# Nanobody variants against an ArsR family transcriptional regulator

The target is an ArsR family transcriptional regulator from an unclassified Halobaculum.

Target sequence (possibly a single domain): MNGGQSHTTPASESEPTPESSNEAESRKPAVTDESPDWDLIGAVAASEHRAAVLERLAESPATPSTIAEATGLDLSHVSGTLGDLRERGAVTLLVPEERRKGRLYDATDAGELVADRVADVGGV

Starting nanobody, numbered sequentially along the chain: QVQLVESGGGLVRTGGSLRLSCAASGSIFGKLTFKWYRQAPGLQREWIATIAPGNTIVYASSVEGRFTGSRENEETVYLYLNNLEPEDTAVYYCEVYIRSSGETYWGQGTQVTVSS

Structures and changes in binding are computational predictions, and none has been checked by experiment.

## 1. Ala52Phe

The edit Ala52Phe, in CDR2, is predicted to impair binding severely relative to the starting nanobody, which serves as the template. Ala52 rests against Pro61 in a target loop, whereas the phenylalanine variant cannot be placed reliably on the target. A space that suits a methyl group probably cannot hold an aromatic ring. The template is unchanged.

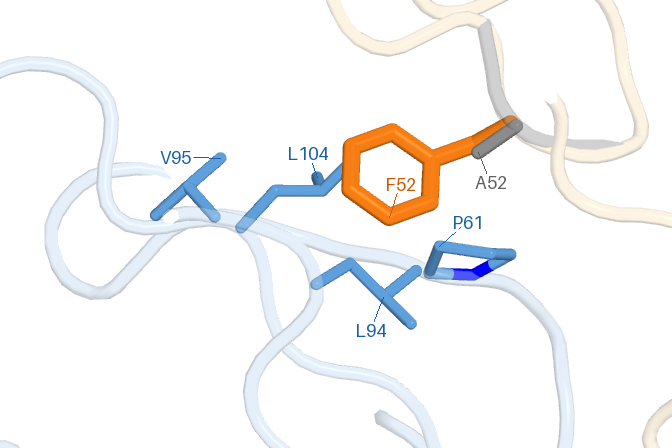
Ala52Phe, overlaid on the template's pose near target Pro61, Leu94, Val95 and Leu104, with the old side chain in gray, the new one in orange and target residues in blue. Throughout, dashed lines are the polar contacts of just the one model drawn; the discussion ignores those that don't recur across predictions.

## 2. Tyr97Asp

In CDR3, Tyr97Asp is predicted to impair binding. The tyrosine lies against target Thr92 and Leu94, while aspartate finds no lasting partner. The binder shifts, and its Thr33 also loses target Leu94. A short, charged side chain appears to be poor cover for this leucine, and the template keeps Tyr97.

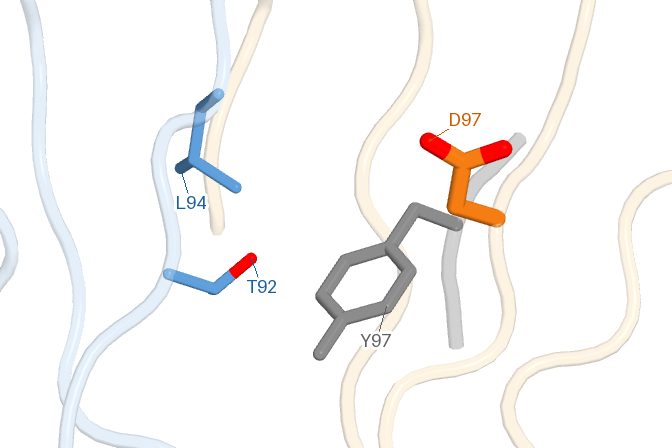
Tyr97Asp beside target Thr92 and Leu94.

## 3. Gly102Met

The CDR3 edit Gly102Met is predicted to improve binding. Neither glycine nor methionine touches the target consistently, so direct contacts do not explain the gain. The binder does settle differently, perhaps because replacing a flexible glycine alters the loop's preferred shape. This variant becomes the template.

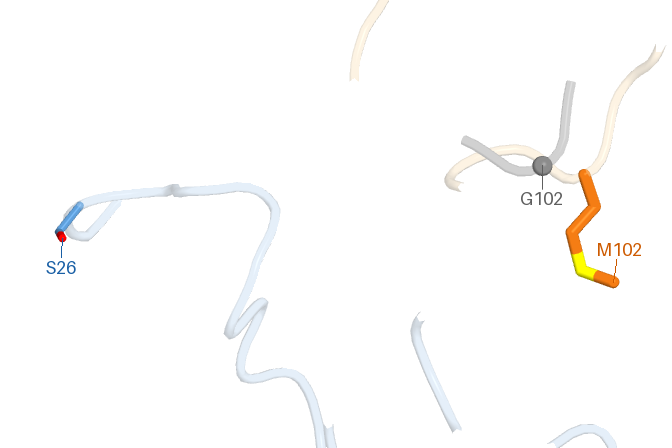
Gly102Met shown with target Ser26.

## 4. Thr50Asn

Thr50Asn, in CDR2, is predicted to impair binding greatly. Thr50 both hydrogen bonds to the backbone of target Leu94 and nestles against that residue. With asparagine, no dependable binding mode emerges. Asparagine can also form hydrogen bonds, but its longer reach and lack of a methyl group probably suit this double role poorly. Thr50 is retained.

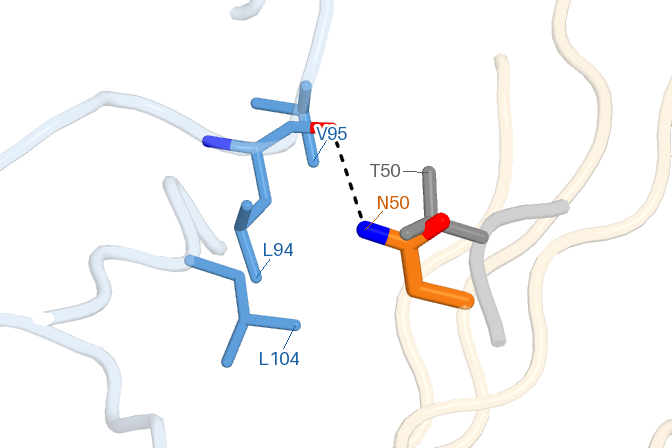
Thr50Asn near target Leu94, Val95 and Leu104.

## 5. Tyr59Glu

The CDR2 edit Tyr59Glu is predicted to impair binding substantially. Both residues make the same backbone hydrogen bond to the target's Arg99, but elsewhere binder Tyr97 loses target Thr92 and Leu94. The local contacts do not account for the penalty, though the tyrosine may help support the nanobody's binding face. The edit is dropped.

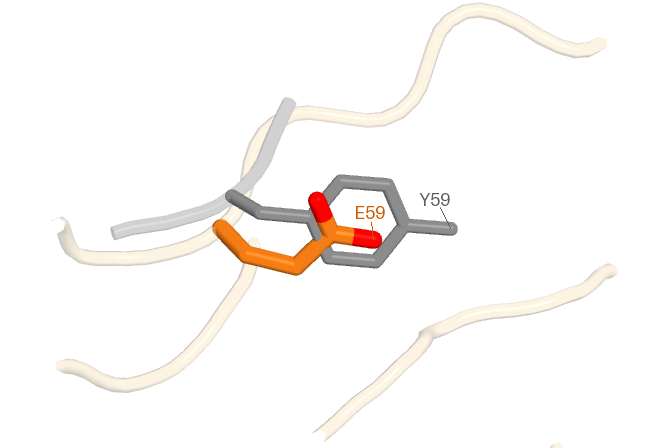
Tyr59Glu, with no target residue near enough to be drawn.

## 6. Thr33Asn and Ala52Lys

Together, Thr33Asn in CDR1 and Ala52Lys in CDR2 are predicted to impair binding severely. In the template, Thr33 meets target Leu94 and Ala52 meets target Pro61, but the variant has no well-defined position on the target. Both edits bring more polar groups to nonpolar partners. Crowding by lysine would agree with the Ala52Phe result, although neither edit is isolated here. Both are discarded.

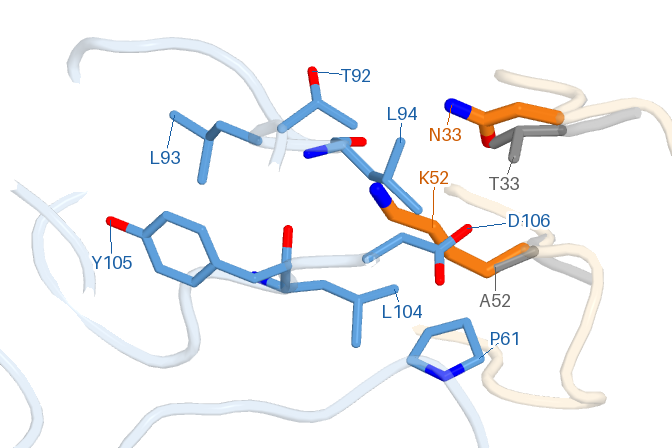
Thr33Asn and Ala52Lys, overlaid on the template's pose, with target residues including Pro61, Leu94, Leu104 and Asp106.

## 7. Arg99Ala

In the binder's CDR3, Arg99Ala is predicted to impair binding greatly. The arginine forms salt bridges with target Asp106, Asp109 and Glu112 and a hydrogen bond to the backbone of target Ala107. Alanine only grazes Asp109, the binder moves, and its Tyr97 leaves target Thr92 and Leu94. Leaving this acidic patch without a positive or hydrogen-bonding partner is the likely cost. The template stays as it is.

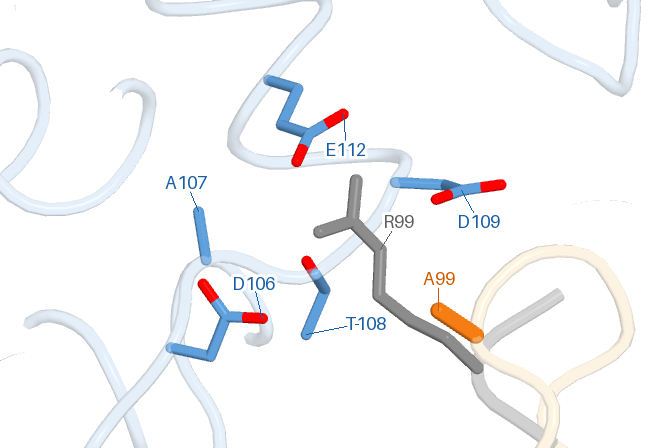
Arg99Ala with target Asp106, Ala107, Thr108, Asp109 and Glu112.

## 8. Thr56Val

Thr56Val, in CDR2, is predicted to improve binding. Threonine contacts target Leu104, and valine keeps that contact while also engaging target Pro61. The side chains are similar in shape, with a methyl replacing a hydroxyl, so the gain plausibly reflects a better nonpolar match to these loop residues. Val56 joins Met102 in the template.

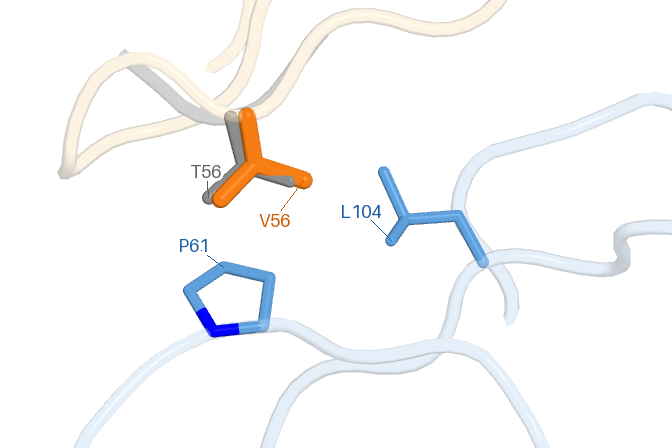
Thr56Val beside target Pro61 and Leu104.

## 9. Lys31Ile

The CDR1 edit Lys31Ile is predicted to impair binding. Lysine makes marginal contact with target Glu112, while isoleucine has no persistent contact. Binder Arg99 now lies against Glu112, without offsetting the loss. Even a loosely placed positive charge may be useful beside the acidic patch, and Lys31 is kept.

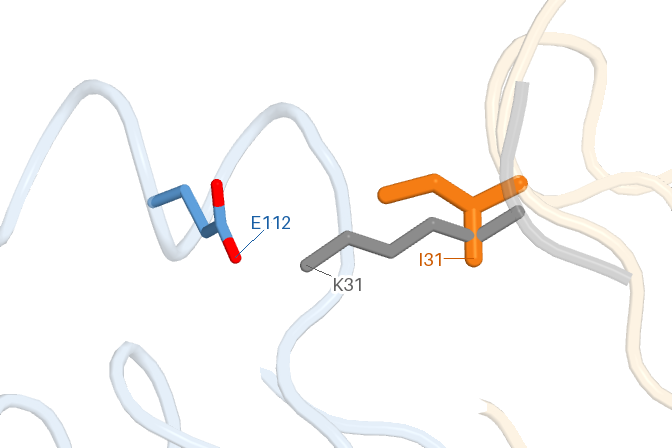
Lys31Ile near target Glu112.

## 10. Thr33Phe

Also in CDR1, Thr33Phe is predicted to impair binding substantially. Phenylalanine preserves the threonine's contact with target Leu94 and reaches target Asp106 as well. However, the binder is displaced: its Thr50 no longer nestles against Leu94, and its Tyr97 loses target Thr92 and Leu94. The ring seems to gain its contact by pushing neighbors away. The edit is not carried forward.

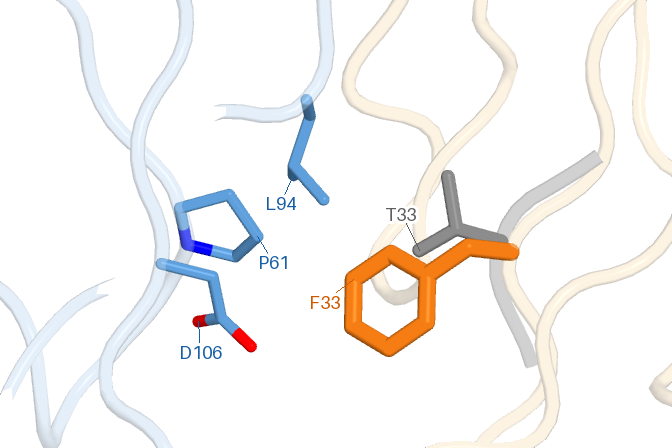
Thr33Phe with target Pro61, Leu94 and Asp106.

## 11. Val56Pro

The CDR2 edit Val56Pro is predicted to impair binding severely. Valine spans target Pro61 and Leu104, whereas the proline variant yields no trustworthy complex. Proline is also nonpolar, but it restricts the backbone and removes an amide hydrogen, which may distort CDR2. The template keeps Val56.

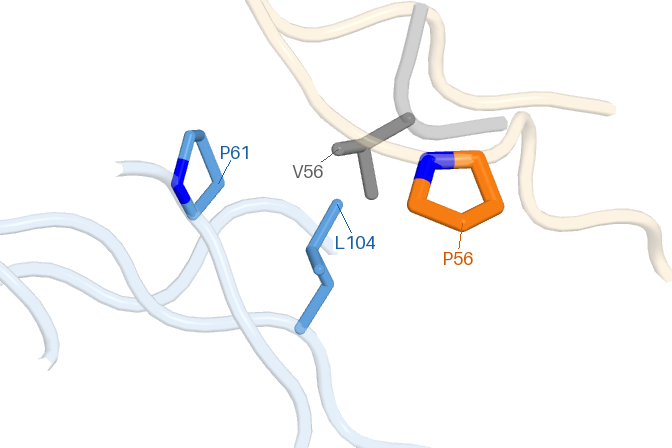
Val56Pro, overlaid on the template's pose, beside target Pro61 and Leu104.

## 12. Arg99Glu

Arg99Glu, a charge reversal in the binder's CDR3, is predicted to impair binding greatly. The salt bridges to target Asp106, Asp109 and Glu112 disappear, as do the contacts with Ala107. In a shifted complex, glutamate instead touches target Thr108 and hydrogen bonds to the Asp109 backbone.

Binder Lys31 and Lys35 pick up target Asp109 and Val95, respectively, but binder Thr33, Ala52 and Val56 lose target Leu94, Pro61 and Leu104. Repulsion from the acidic patch probably drives this rearrangement. The variant is set aside.

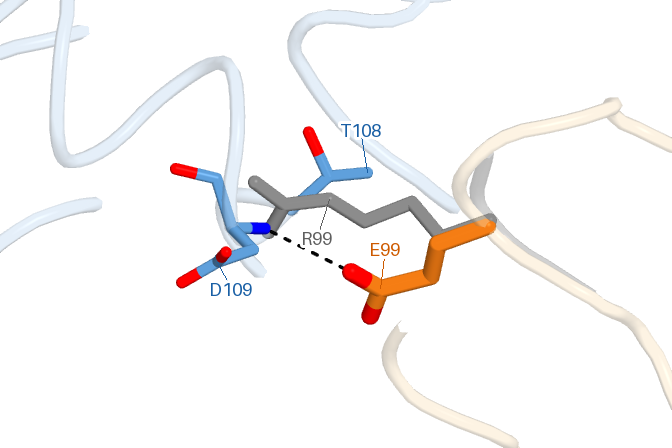
Arg99Glu near target Thr108 and Asp109, with the template overlaid on the variant's pose.

## 13. Val58Ile and Arg99Lys

Combining Val58Ile in CDR2 with Arg99Lys in CDR3 is predicted to impair binding. Isoleucine keeps the valine's contact with target Leu104 and adds the target's Arg99. Lysine retains the salt bridges to target Asp106 and Glu112 and the hydrogen bond to Ala107, and it lies against target Thr108 and Glu112. The bridge to Asp109 is lost, and the binder shifts.

Lysine may span the acidic patch less well than arginine's broad guanidinium group, but the larger isoleucine could also be responsible. Neither edit is kept.

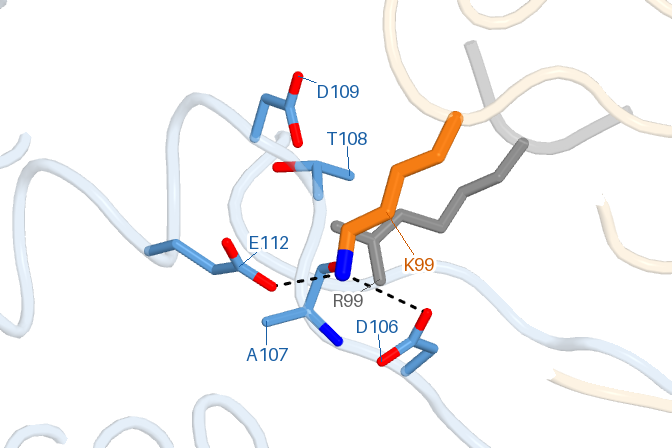
Arg99Lys with target Asp106, Ala107, Thr108, Asp109 and Glu112.

## 14. Gly54Lys and Arg99Tyr

Combining Gly54Lys in CDR2 with Arg99Tyr in CDR3 is predicted to improve binding. Gly54 has no stable contact, whereas lysine hydrogen bonds to the backbone of target Glu59 and lies along target Ser60 and Pro61. Tyrosine gives up the arginine's salt bridges and Ala107 contacts, instead resting on target Asp106 and hydrogen bonding to it. Binder Lys31 now forms a salt bridge with Asp106 and a hydrogen bond to the Ala107 backbone, while binder Tyr97 loses target Thr92 and Leu94.

Lys31 thus appears to inherit part of the arginine's role as Lys54 widens the interface. The gain cannot be assigned to either edit alone, and both enter the template.

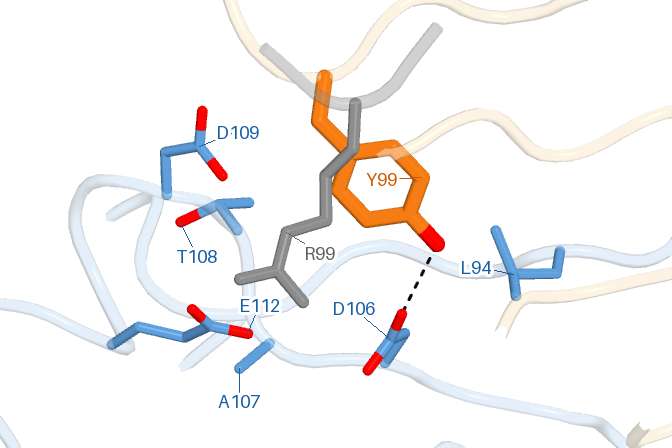
Arg99Tyr with target Leu94, Asp106, Ala107, Thr108, Asp109 and Glu112.

## 15. Pro53Ser

In CDR2, Pro53Ser is predicted to impair binding. Proline only brushes target Pro61 and Asp106, and serine holds no regular contact. The binder moves, its Lys31 loses the hydrogen bond to target Ala107, and its Lys54 loses target Glu59 and Ser60. The proline's rigidity probably helps position the residues that make these contacts. Pro53 stays.

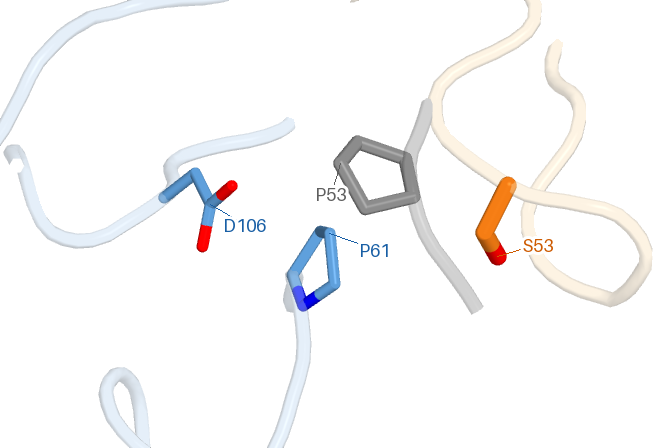
Pro53Ser near target Pro61 and Asp106.

## 16. Val56Asp

The CDR2 edit Val56Asp is predicted to impair binding severely. Valine sits against target Pro61 and Leu104, but with aspartate the binder finds no reliable placement. Burying a carboxylate against these nonpolar residues is likely to be costly, consistent with the advantage of valine over threonine. The template is unchanged.

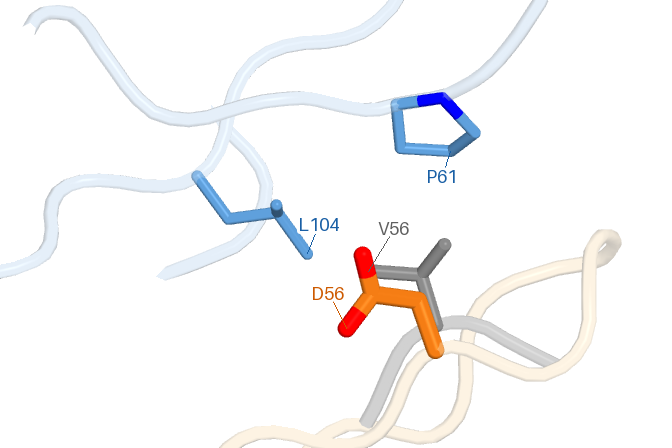
Val56Asp, overlaid on the template's pose, beside target Pro61 and Leu104.

## The best design and what the predictions favor

The best design is variant 14, which carries Gly54Lys, Thr56Val, Arg99Tyr and Gly102Met. Together these edits are predicted to improve binding greatly over the starting nanobody, and the interface is modeled with confidence.

Final sequence: QVQLVESGGGLVRTGGSLRLSCAASGSIFGKLTFKWYRQAPGLQREWIATIAPKNVIVYASSVEGRFTGSRENEETVYLYLNNLEPEDTAVYYCEVYIYSSMETYWGQGTQVTVSS

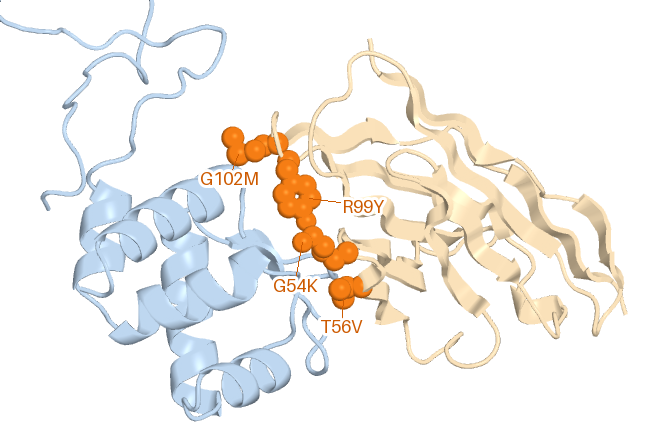
The whole final complex, with the target in pale blue, the binder in pale orange and side chains that differ from the start as orange spheres.

Against the target's nonpolar loop residues Pro61, Leu94 and Leu104, the predictions favor compact binder side chains: Thr33, Ala52, Val56 and Val58, along with Thr50, which also hydrogen bonds to the Leu94 backbone. Around them, binder Lys35 meets Leu94, binder Trp47 covers target Val95, Pro96 and Arg99, and binder Tyr59 makes a backbone hydrogen bond to that arginine.

At the target's acidic patch, the predictions favor a positive side chain that also reaches the Ala107 backbone. Binder Arg99 fills this role at the start. In the final design Lys31 does so, bridging target Asp106 and Glu112, with Tyr99 also bonding to Asp106. Tyr99 is supported only in combination with Lys54, which extends the interface to target Glu59 and Ser60. Binder Pro53 and Met102 are favored despite little or no direct contact, possibly through loop shape. Tyrosine is preferred to aspartate at binder position 97, although its contacts do not persist in the final design.

The predictions disfavor bulky residues at binder positions 33 and 52, asparagine at 50, proline or aspartate at 56, glutamate at 59 or 99, and removal of positive charge near the acidic patch unless another residue takes over its role.